Mutational analysis of a minibinder against ribosomal protein bS18 alanine N-acetyltransferase

The target is [ribosomal protein bS18]-alanine N-acetyltransferase from Pseudomonadota.

Target sequence: MSAIPEFPIHEIAHRMRPMIEADLPRIHRIELASYDYPWTPGNFSDSLRAGYSMWVHEADGDVIGYYAMMAAAGEAHILNLTIAPSWRGHGLGRDLLEHCLARACDHRAESVFLEVRTSNVVAIALYHSNGFVDLAFRRAYYPSRDGREDALIMTRELTC

Starting binder sequence: QDDDEENEFNEEFFFRARMRVFGRAFIRIAKKKKGNFSEEIIEEFLERIRRQDNFSEEEIEELREVFEEAREFVRENPGLSAKEAIIDFLLLLR

Predicted starting complex, target first:
């Protein structure tokens, strides 16, 4: 039995578009389903107001993925990159990341940074397969149930 | 236990992530000037941040400390490239 719901993904219309305030209730539901320590709706709203690079992935009109990225001074930083749990395992994370990296090039970023929980082996594998390399560990960075968890800091050079 | 405590914790993570982005951007500026600039440049950068982002004054004070540390790091490490300074400073930043 599959642990992931089966969807007719090939027959569903997909598109990437800028995030808007109206998306935030749906994004918040995905955050709550995805993380023990989710971003708040205010974090997303503040990011939109600040003009960060904020995008959603729609499948048949429903938001099913999103990212938040800051770009400044020749650098970009992926702050949040999320696929709704029921949509994982279909290559959509790679699609979302590729879109994000293209937007980083639009912002003339020469490199991209991110932090990821050391336990998030799926995300780390995604980043590795997309040219990210390990840069450093930050001890006890993330909250966790039994204390704190290290972050892996990853980076990628961009050739735009 | 409490939604307010979780939200406060999440706000801290959001702030720290942004702080690191601004810190690295500031190192690029500092390297171009080899750390030879007055606190006026730091205050101009902070004022731009105030206008564009929703930081509390307490958070702005923490950013100021990061920028002061970045300036000193660059002055003490004149042989590093901008990329090297960014990487090495990242390891020092809390």
């Amino acid at each position: 039995m599959s642990a992931i719901p089966e969807f007719p993904i090939h027959e569903i219309a997909h598109r990437m578009r800028p995030m808007i305030e109206a998306d935030l209730p749906r994004i918040h539901r995905i955050e709550l389903a995805s993380y023990d320590y989710p971003w708040t709706p205010g974090n997303f709203s503040d990011s939109l107001r600040a003009g960060y690079s904020m995008w959603v992935h729609e499948a048949d009109g429903d938001v099913i993925g999103y990212y938040a990225m800051m770009a400044a001074a020749g650098e970009a930083h992926i702050l949040n990159l999320t696929i709704a749990p029921s949509w994982r395992g279909h290559g959509l994370g790679r699609d979302l990341l590729e879109h994000c990296l293209a937007r980083a090039c639009d912002h003339r970023a020469e490199s991209v940074f991110l932090e990821v929980r050391t336990s998030n082996v799926v995300a780390i594998a995604l980043y590795h397969s997309n040219g990210f390399v390990d840069l450093a560990f930050r001890r006890a960075y993330y909250p966790s149930r039994d204390g704190r968890e290290d972050a892996l800091i990853m980076t990628r050079e961009l050739t735009c | 236990q409490d939604d307010d405590e979780e939200n406060e914790f999440n706000e801290e993570f959001f702030f720290r992530a942004r702080m690191r982005v601004f810190g690295r951007a500031f190192i690029r500026i500092a390297k171009k000037k080899k750390g030879n600039f007055s606190e006026e440049i730091i205050e101009e950068f902070l004022e731009r941040i105030r206008r564009q982002d929703n930081f509390s004054e307490e958070e702005i004070e923490e950013l100021r400390e990061v920028f002061e540390e970045a300036r000193e790091f660059v002055r003490e490490n004149p042989g590093l490239s901008a990329k090297e300074a960014i990487i090495d400073f990242l390891l020092l930043l809390r």

All structures and binding effects described here come from computation rather than measurement.

1. The N7D+F14I variant is predicted to bind more strongly than the starting binder. Both mutations lie in the binder's first helix. Ile14 rests against target Trp39 and Asn43, as Phe14 does, and Asp7, like Asn7, only grazes target Thr40. Nearby, binder Phe13 exchanges target Tyr142 for Leu79 and Glu115, so the smaller residue at 14 may let the helix settle differently. The pair is carried forward as the parent sequence.

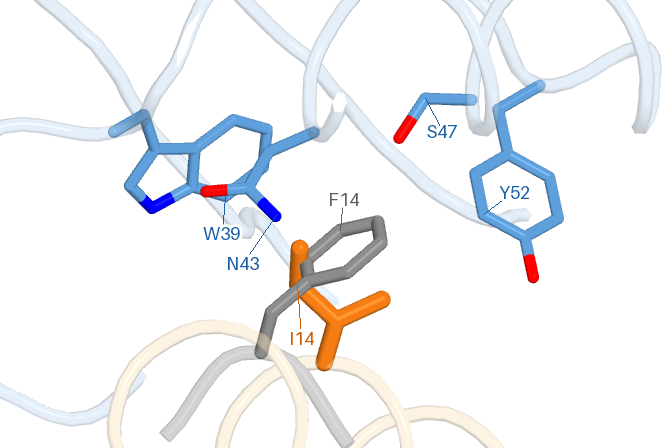
F14I beside target Trp39, Asn43, Ser47 and Tyr52, with the old side chain gray, the new one orange and target residues blue. These views use one predicted model apiece and draw its polar contacts as dashes; some don't hold up in repeat predictions, and the text doesn't count them.

2. The A17S+K83I variant should bind less tightly than the parent sequence. In the first helix, Ser17 gives up the alanine's contact with target His77, meeting Leu79 and hydrogen bonding to Tyr52 instead. In the fourth, Ile83 loses the lysine's contact with target Glu157. The binder also shifts, loosening contacts with target Tyr37, Tyr142 and Pro143, which may outweigh the new hydrogen bond.

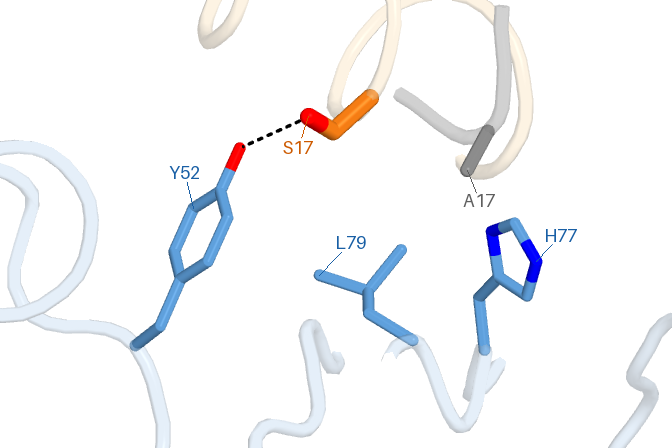
A17S with target Tyr52, His77 and Leu79.

3. The complex bearing F9K+A17F is likely far looser than that of the parent sequence. No reliable binding geometry emerges, so any explanation rests on the old contacts. Binder Phe9 lies against target Tyr141, Tyr142 and Pro143, a surface better suited to a ring than to a charged lysine. Binder Ala17 sits against target His77, where phenylalanine may not fit.

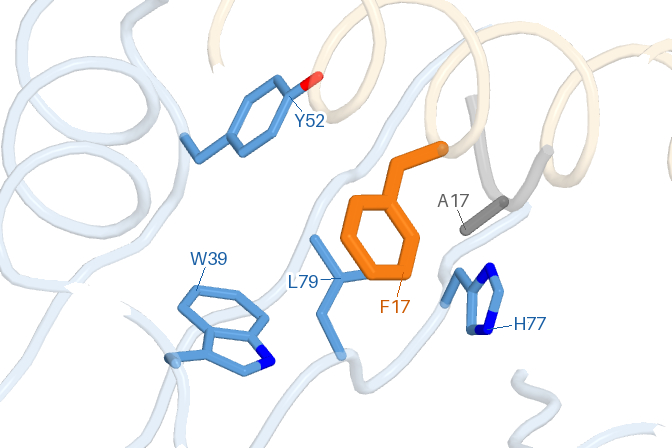
A17F with target Trp39, Tyr52, His77 and Leu79.

4. For R24M+K83Q, modelled binding is weaker than for the parent sequence. Arg24, in the binder's first helix, forms a salt bridge with target Glu75 and hydrogen bonds to His77 and the Ala76 backbone. Methionine preserves the packing against target Glu75 and Phe113 but none of these polar bonds, a plausible cause of the decline. Binder Gln83 trades contact with target Glu157 for a hydrogen bond to Ser111.

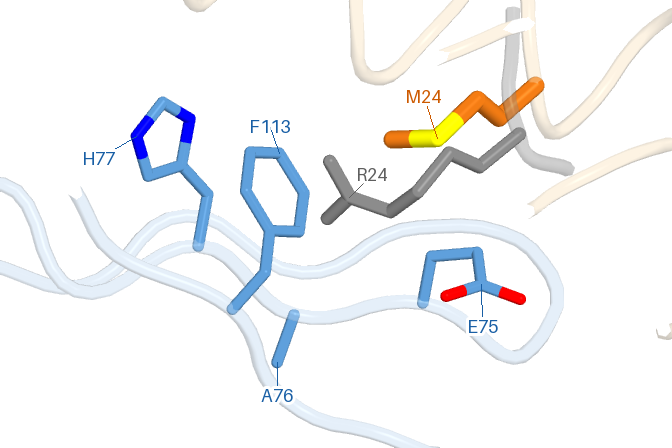
R24M with target Glu75, Ala76, His77 and Phe113.

5. The E11K+R20T variant should bind more tightly than the parent sequence. Binder Arg20 bonds to target Glu115 and Tyr141 but brings its positive charge close to Arg138. Thr20 gives up those bonds and rests on target Phe113, and relief of repulsion may more than repay the loss. Binder residue 11 only brushes target Asn43 before and after, although Asp7 now hydrogen bonds to target Thr40 and Asn43. Either mutation could be responsible, and both enter the parent sequence.

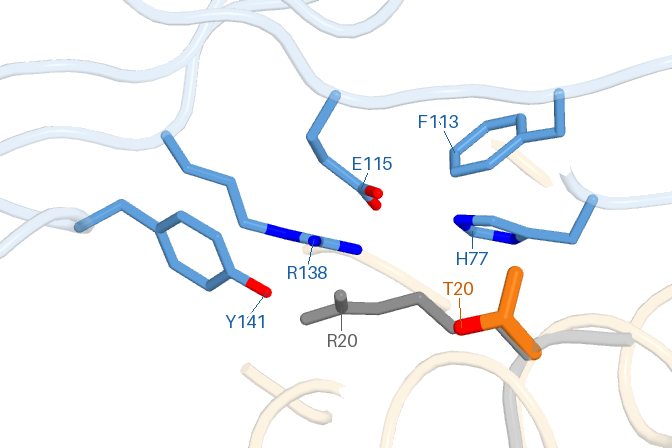
R20T with target His77, Phe113, Glu115, Arg138 and Tyr141.

6. With D7V+R16K, the complex is likely much looser than with the parent sequence. The nonpolar Val7 cannot reproduce the aspartate's hydrogen bonds to target Thr40 and Asn43, and binder Asn10 also loses its bond to Asn43. Further along the helix, Lys16 keeps the arginine's charge but not its contact with target Tyr141, perhaps because it lacks the flat guanidinium group.

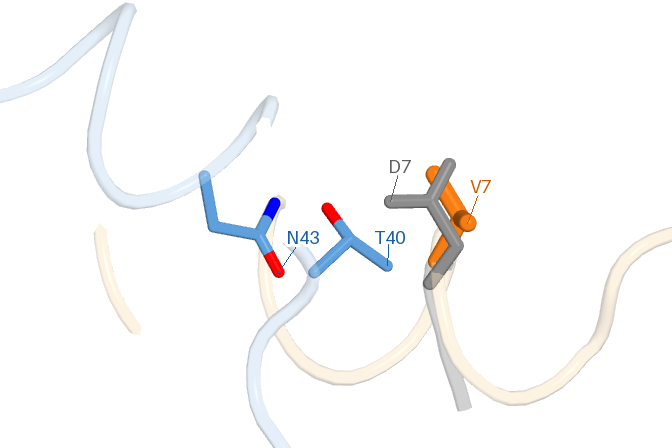
D7V with target Thr40 and Asn43.

7. The K11I+Q52T variant is predicted to bind far less strongly than the parent sequence, and it cannot be placed on the target with confidence. In the parent, Lys11 scarcely reaches target Asn43, and Gln52, in the second helix, has no stable target contact. The contacts therefore do not explain the result.

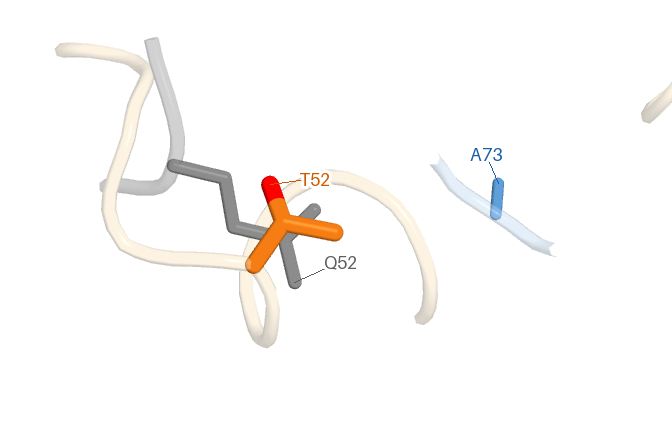
Q52T with target Ala73.

8. The E6Q+R24L variant should bind much less tightly than the parent sequence. Binder Gln6 keeps the glutamate's contact with target Tyr37. Leu24 still lies against target Glu75 and Phe113, but forms neither the salt bridge nor the hydrogen bond to the Ala76 backbone. As with methionine, packing alone seems a poor substitute for arginine's polar bonds.

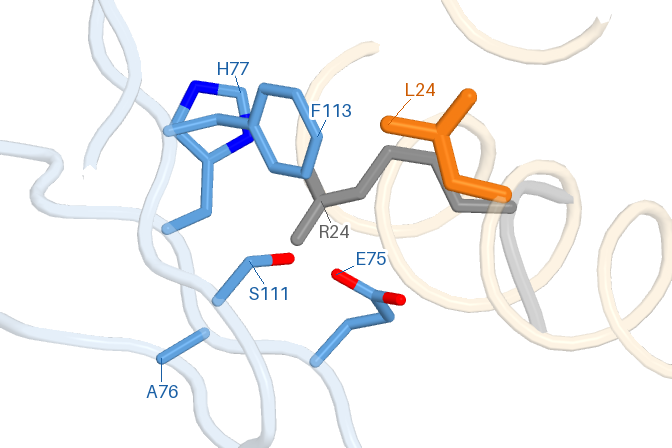
R24L with target Glu75, Ala76, His77, Ser111 and Phe113.

9. The complex bearing E6L+K32R is likely tighter than that of the parent sequence. Near the start of the first helix, Leu6 covers target Pro38 as well as Tyr37, a nonpolar loop surface that should suit leucine better than glutamate. Binder residue 32 makes no lasting target contact in either form. Leu6 is thus the likelier contributor, although binder Leu91 also gains packing against target Leu135 and Ile153. Both mutations join the parent sequence.

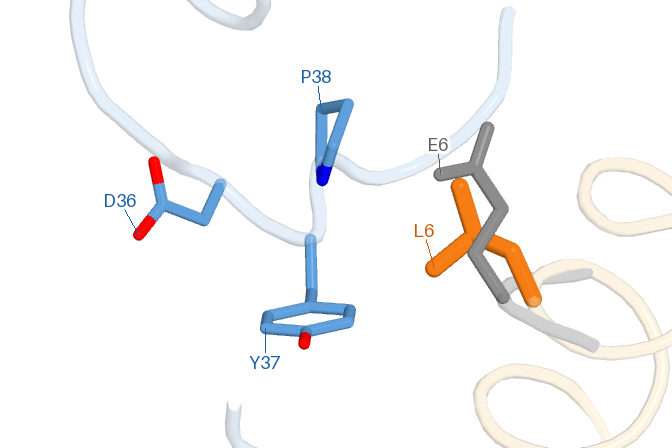
E6L with target Asp36, Tyr37 and Pro38.

10. For R24M+I87L, computed binding is far weaker than for the parent sequence. Met24 again forfeits the polar bonds to target Glu75, Ala76 and His77. In the fourth helix, Leu87 keeps the contact with target Leu135 and adds Ala136, but binder Ile86 leaves target Phe113, and binder Leu91 leaves target Leu135 and Ile153. Both helices may therefore contribute to the loss.

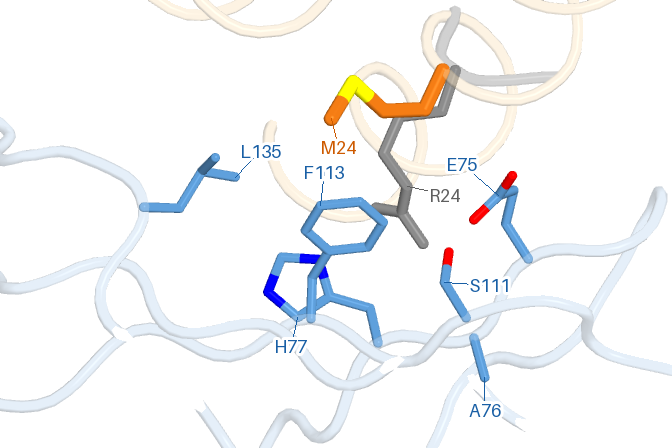
R24M with target Glu75, Ala76, His77, Ser111, Phe113 and Leu135.

11. The E8D+R24M variant should bind far less tightly than the parent sequence. Binder residue 8 stays acidic and clear of the target, while Met24 loses the same salt bridge and hydrogen bonds, and Leu91 again loses its packing. With so conservative a partner mutation, this trial comes closest to isolating the value of Arg24.

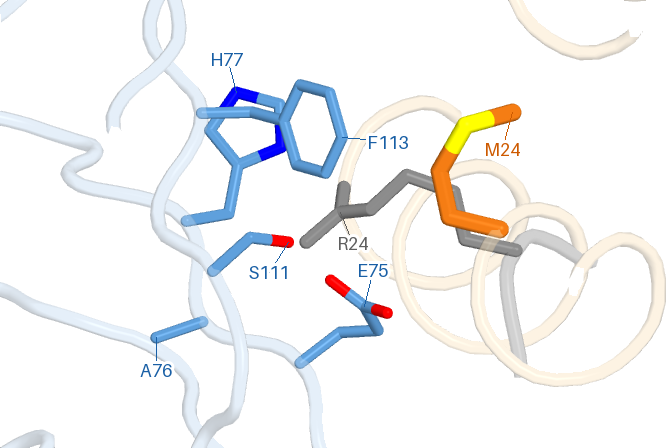
R24M with target Glu75, Ala76, His77, Ser111 and Phe113.

12. With R16N+K31E, the complex is likely much looser than with the parent sequence. Binder Asn16 removes a positive charge near target Arg138 but no longer reaches Tyr141. Binder residue 31 has no persistent target contact before or after. Since Lys16 also loses target Tyr141 in a variant predicted to be much weaker, this packing may matter more than the repulsion.

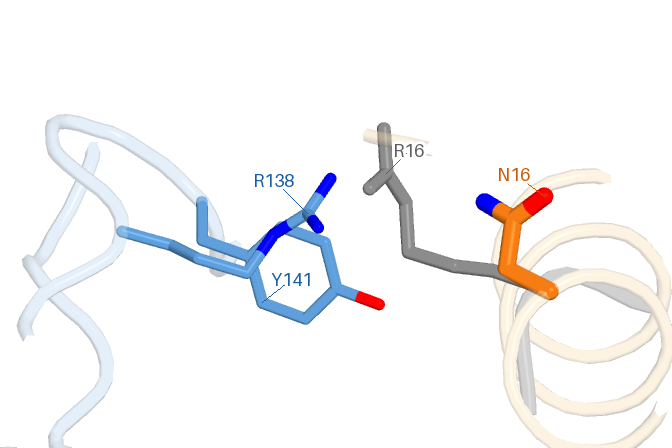
R16N with target Arg138 and Tyr141.

13. The Q1S+F13R variant is predicted to bind about as strongly as the parent sequence, which is retained. The binder's first residue stays off the target. Arg13 keeps the contact with target Tyr141 and replaces the phenylalanine's packing on Leu79 and Glu115 with a hydrogen bond to the Leu79 backbone, apparently an even exchange.

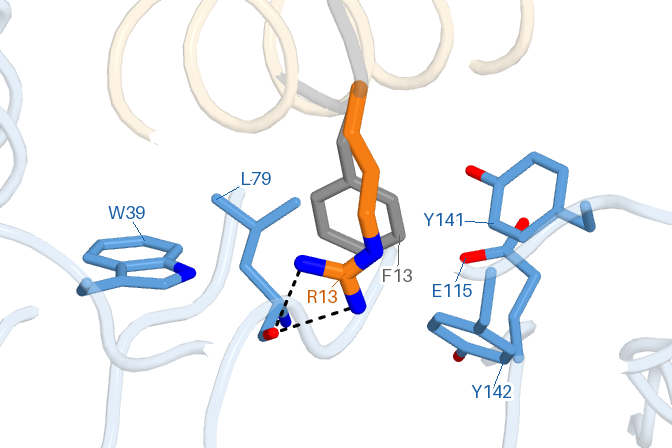
F13R with target Trp39, Leu79, Glu115, Tyr141 and Tyr142.

14. The D53H+L91N variant should bind less tightly than the parent sequence. Binder loop residue 53 merely moves its glancing contact from target Tyr52 to Ala72. The polar Asn91 abandons target Leu135 and Ile153 and only skims Ala136 and Phe137, so lost hydrophobic packing is the more plausible cause.

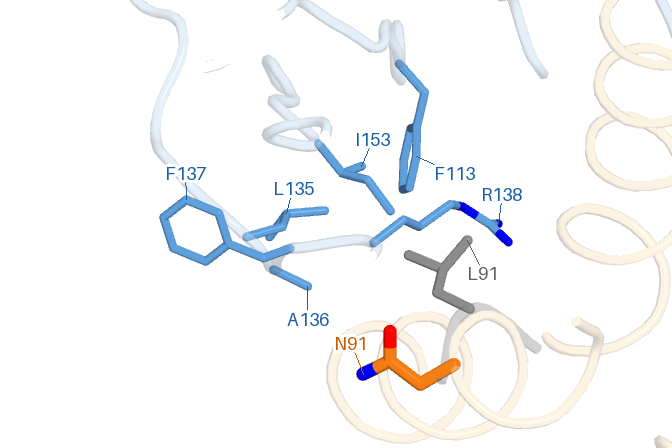
L91N with target Phe113, Leu135, Ala136, Phe137, Arg138 and Ile153.

15. The complex bearing I87W+L91F is likely looser than that of the parent sequence. Binder Trp87 still meets target Leu135, but its bulk gains no new partner, and Phe91 lies on target Ala136 instead of Leu135 and Ile153. This patch seems to require the fit of aliphatic side chains as well as hydrophobicity.

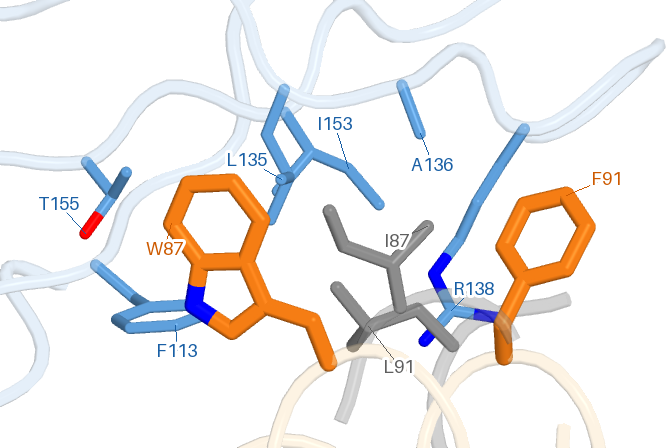
L91F and I87W with target Phe113, Leu135, Ala136, Arg138, Ile153 and Thr155.

The best design is the parent sequence established in trial 9, carrying E6L+N7D+E11K+F14I+R20T+K32R. It is predicted to bind far more strongly than the starting binder, with a confidently modelled interface.

Final binder sequence: QDDDELDEFNKEFIFRARMTVFGRAFIRIAKRKKGNFSEEIIEEFLERIRRQDNFSEEEIEELREVFEEAREFVRENPGLSAKEAIIDFLLLLR

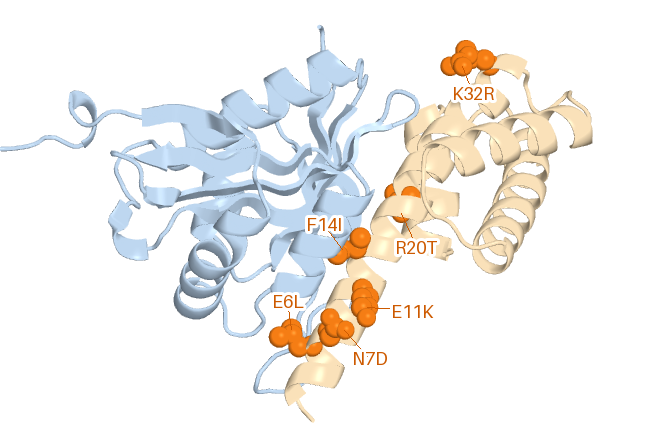
The final complex, with the target pale blue, the binder pale orange and side chains that differ from the start shown as orange spheres.

Because mutations are tested in pairs, individual preferences remain inferences. The predictions most consistently favor arginine at binder position 24, bonding to target Glu75, Ala76 and His77. Along the same helix, they favor leucine at 6 for target Tyr37 and Pro38, a hydrogen-bonding aspartate at 7 for Asn43, and isoleucine at 14 for Trp39. Phenylalanine at 9 and arginine at 16 cover target Tyr141, where position 13 accepts either residue. Alanine suits position 17 against target His77, and the small, neutral threonine suits position 20. In the fourth helix, the predictions favor keeping Lys83, Ile87 and Leu91 against target Leu135. They disfavor nonpolar replacements at 7 and 24, shorter side chains at 16, serine or a bulky ring at 17, and polar or aromatic residues at 91.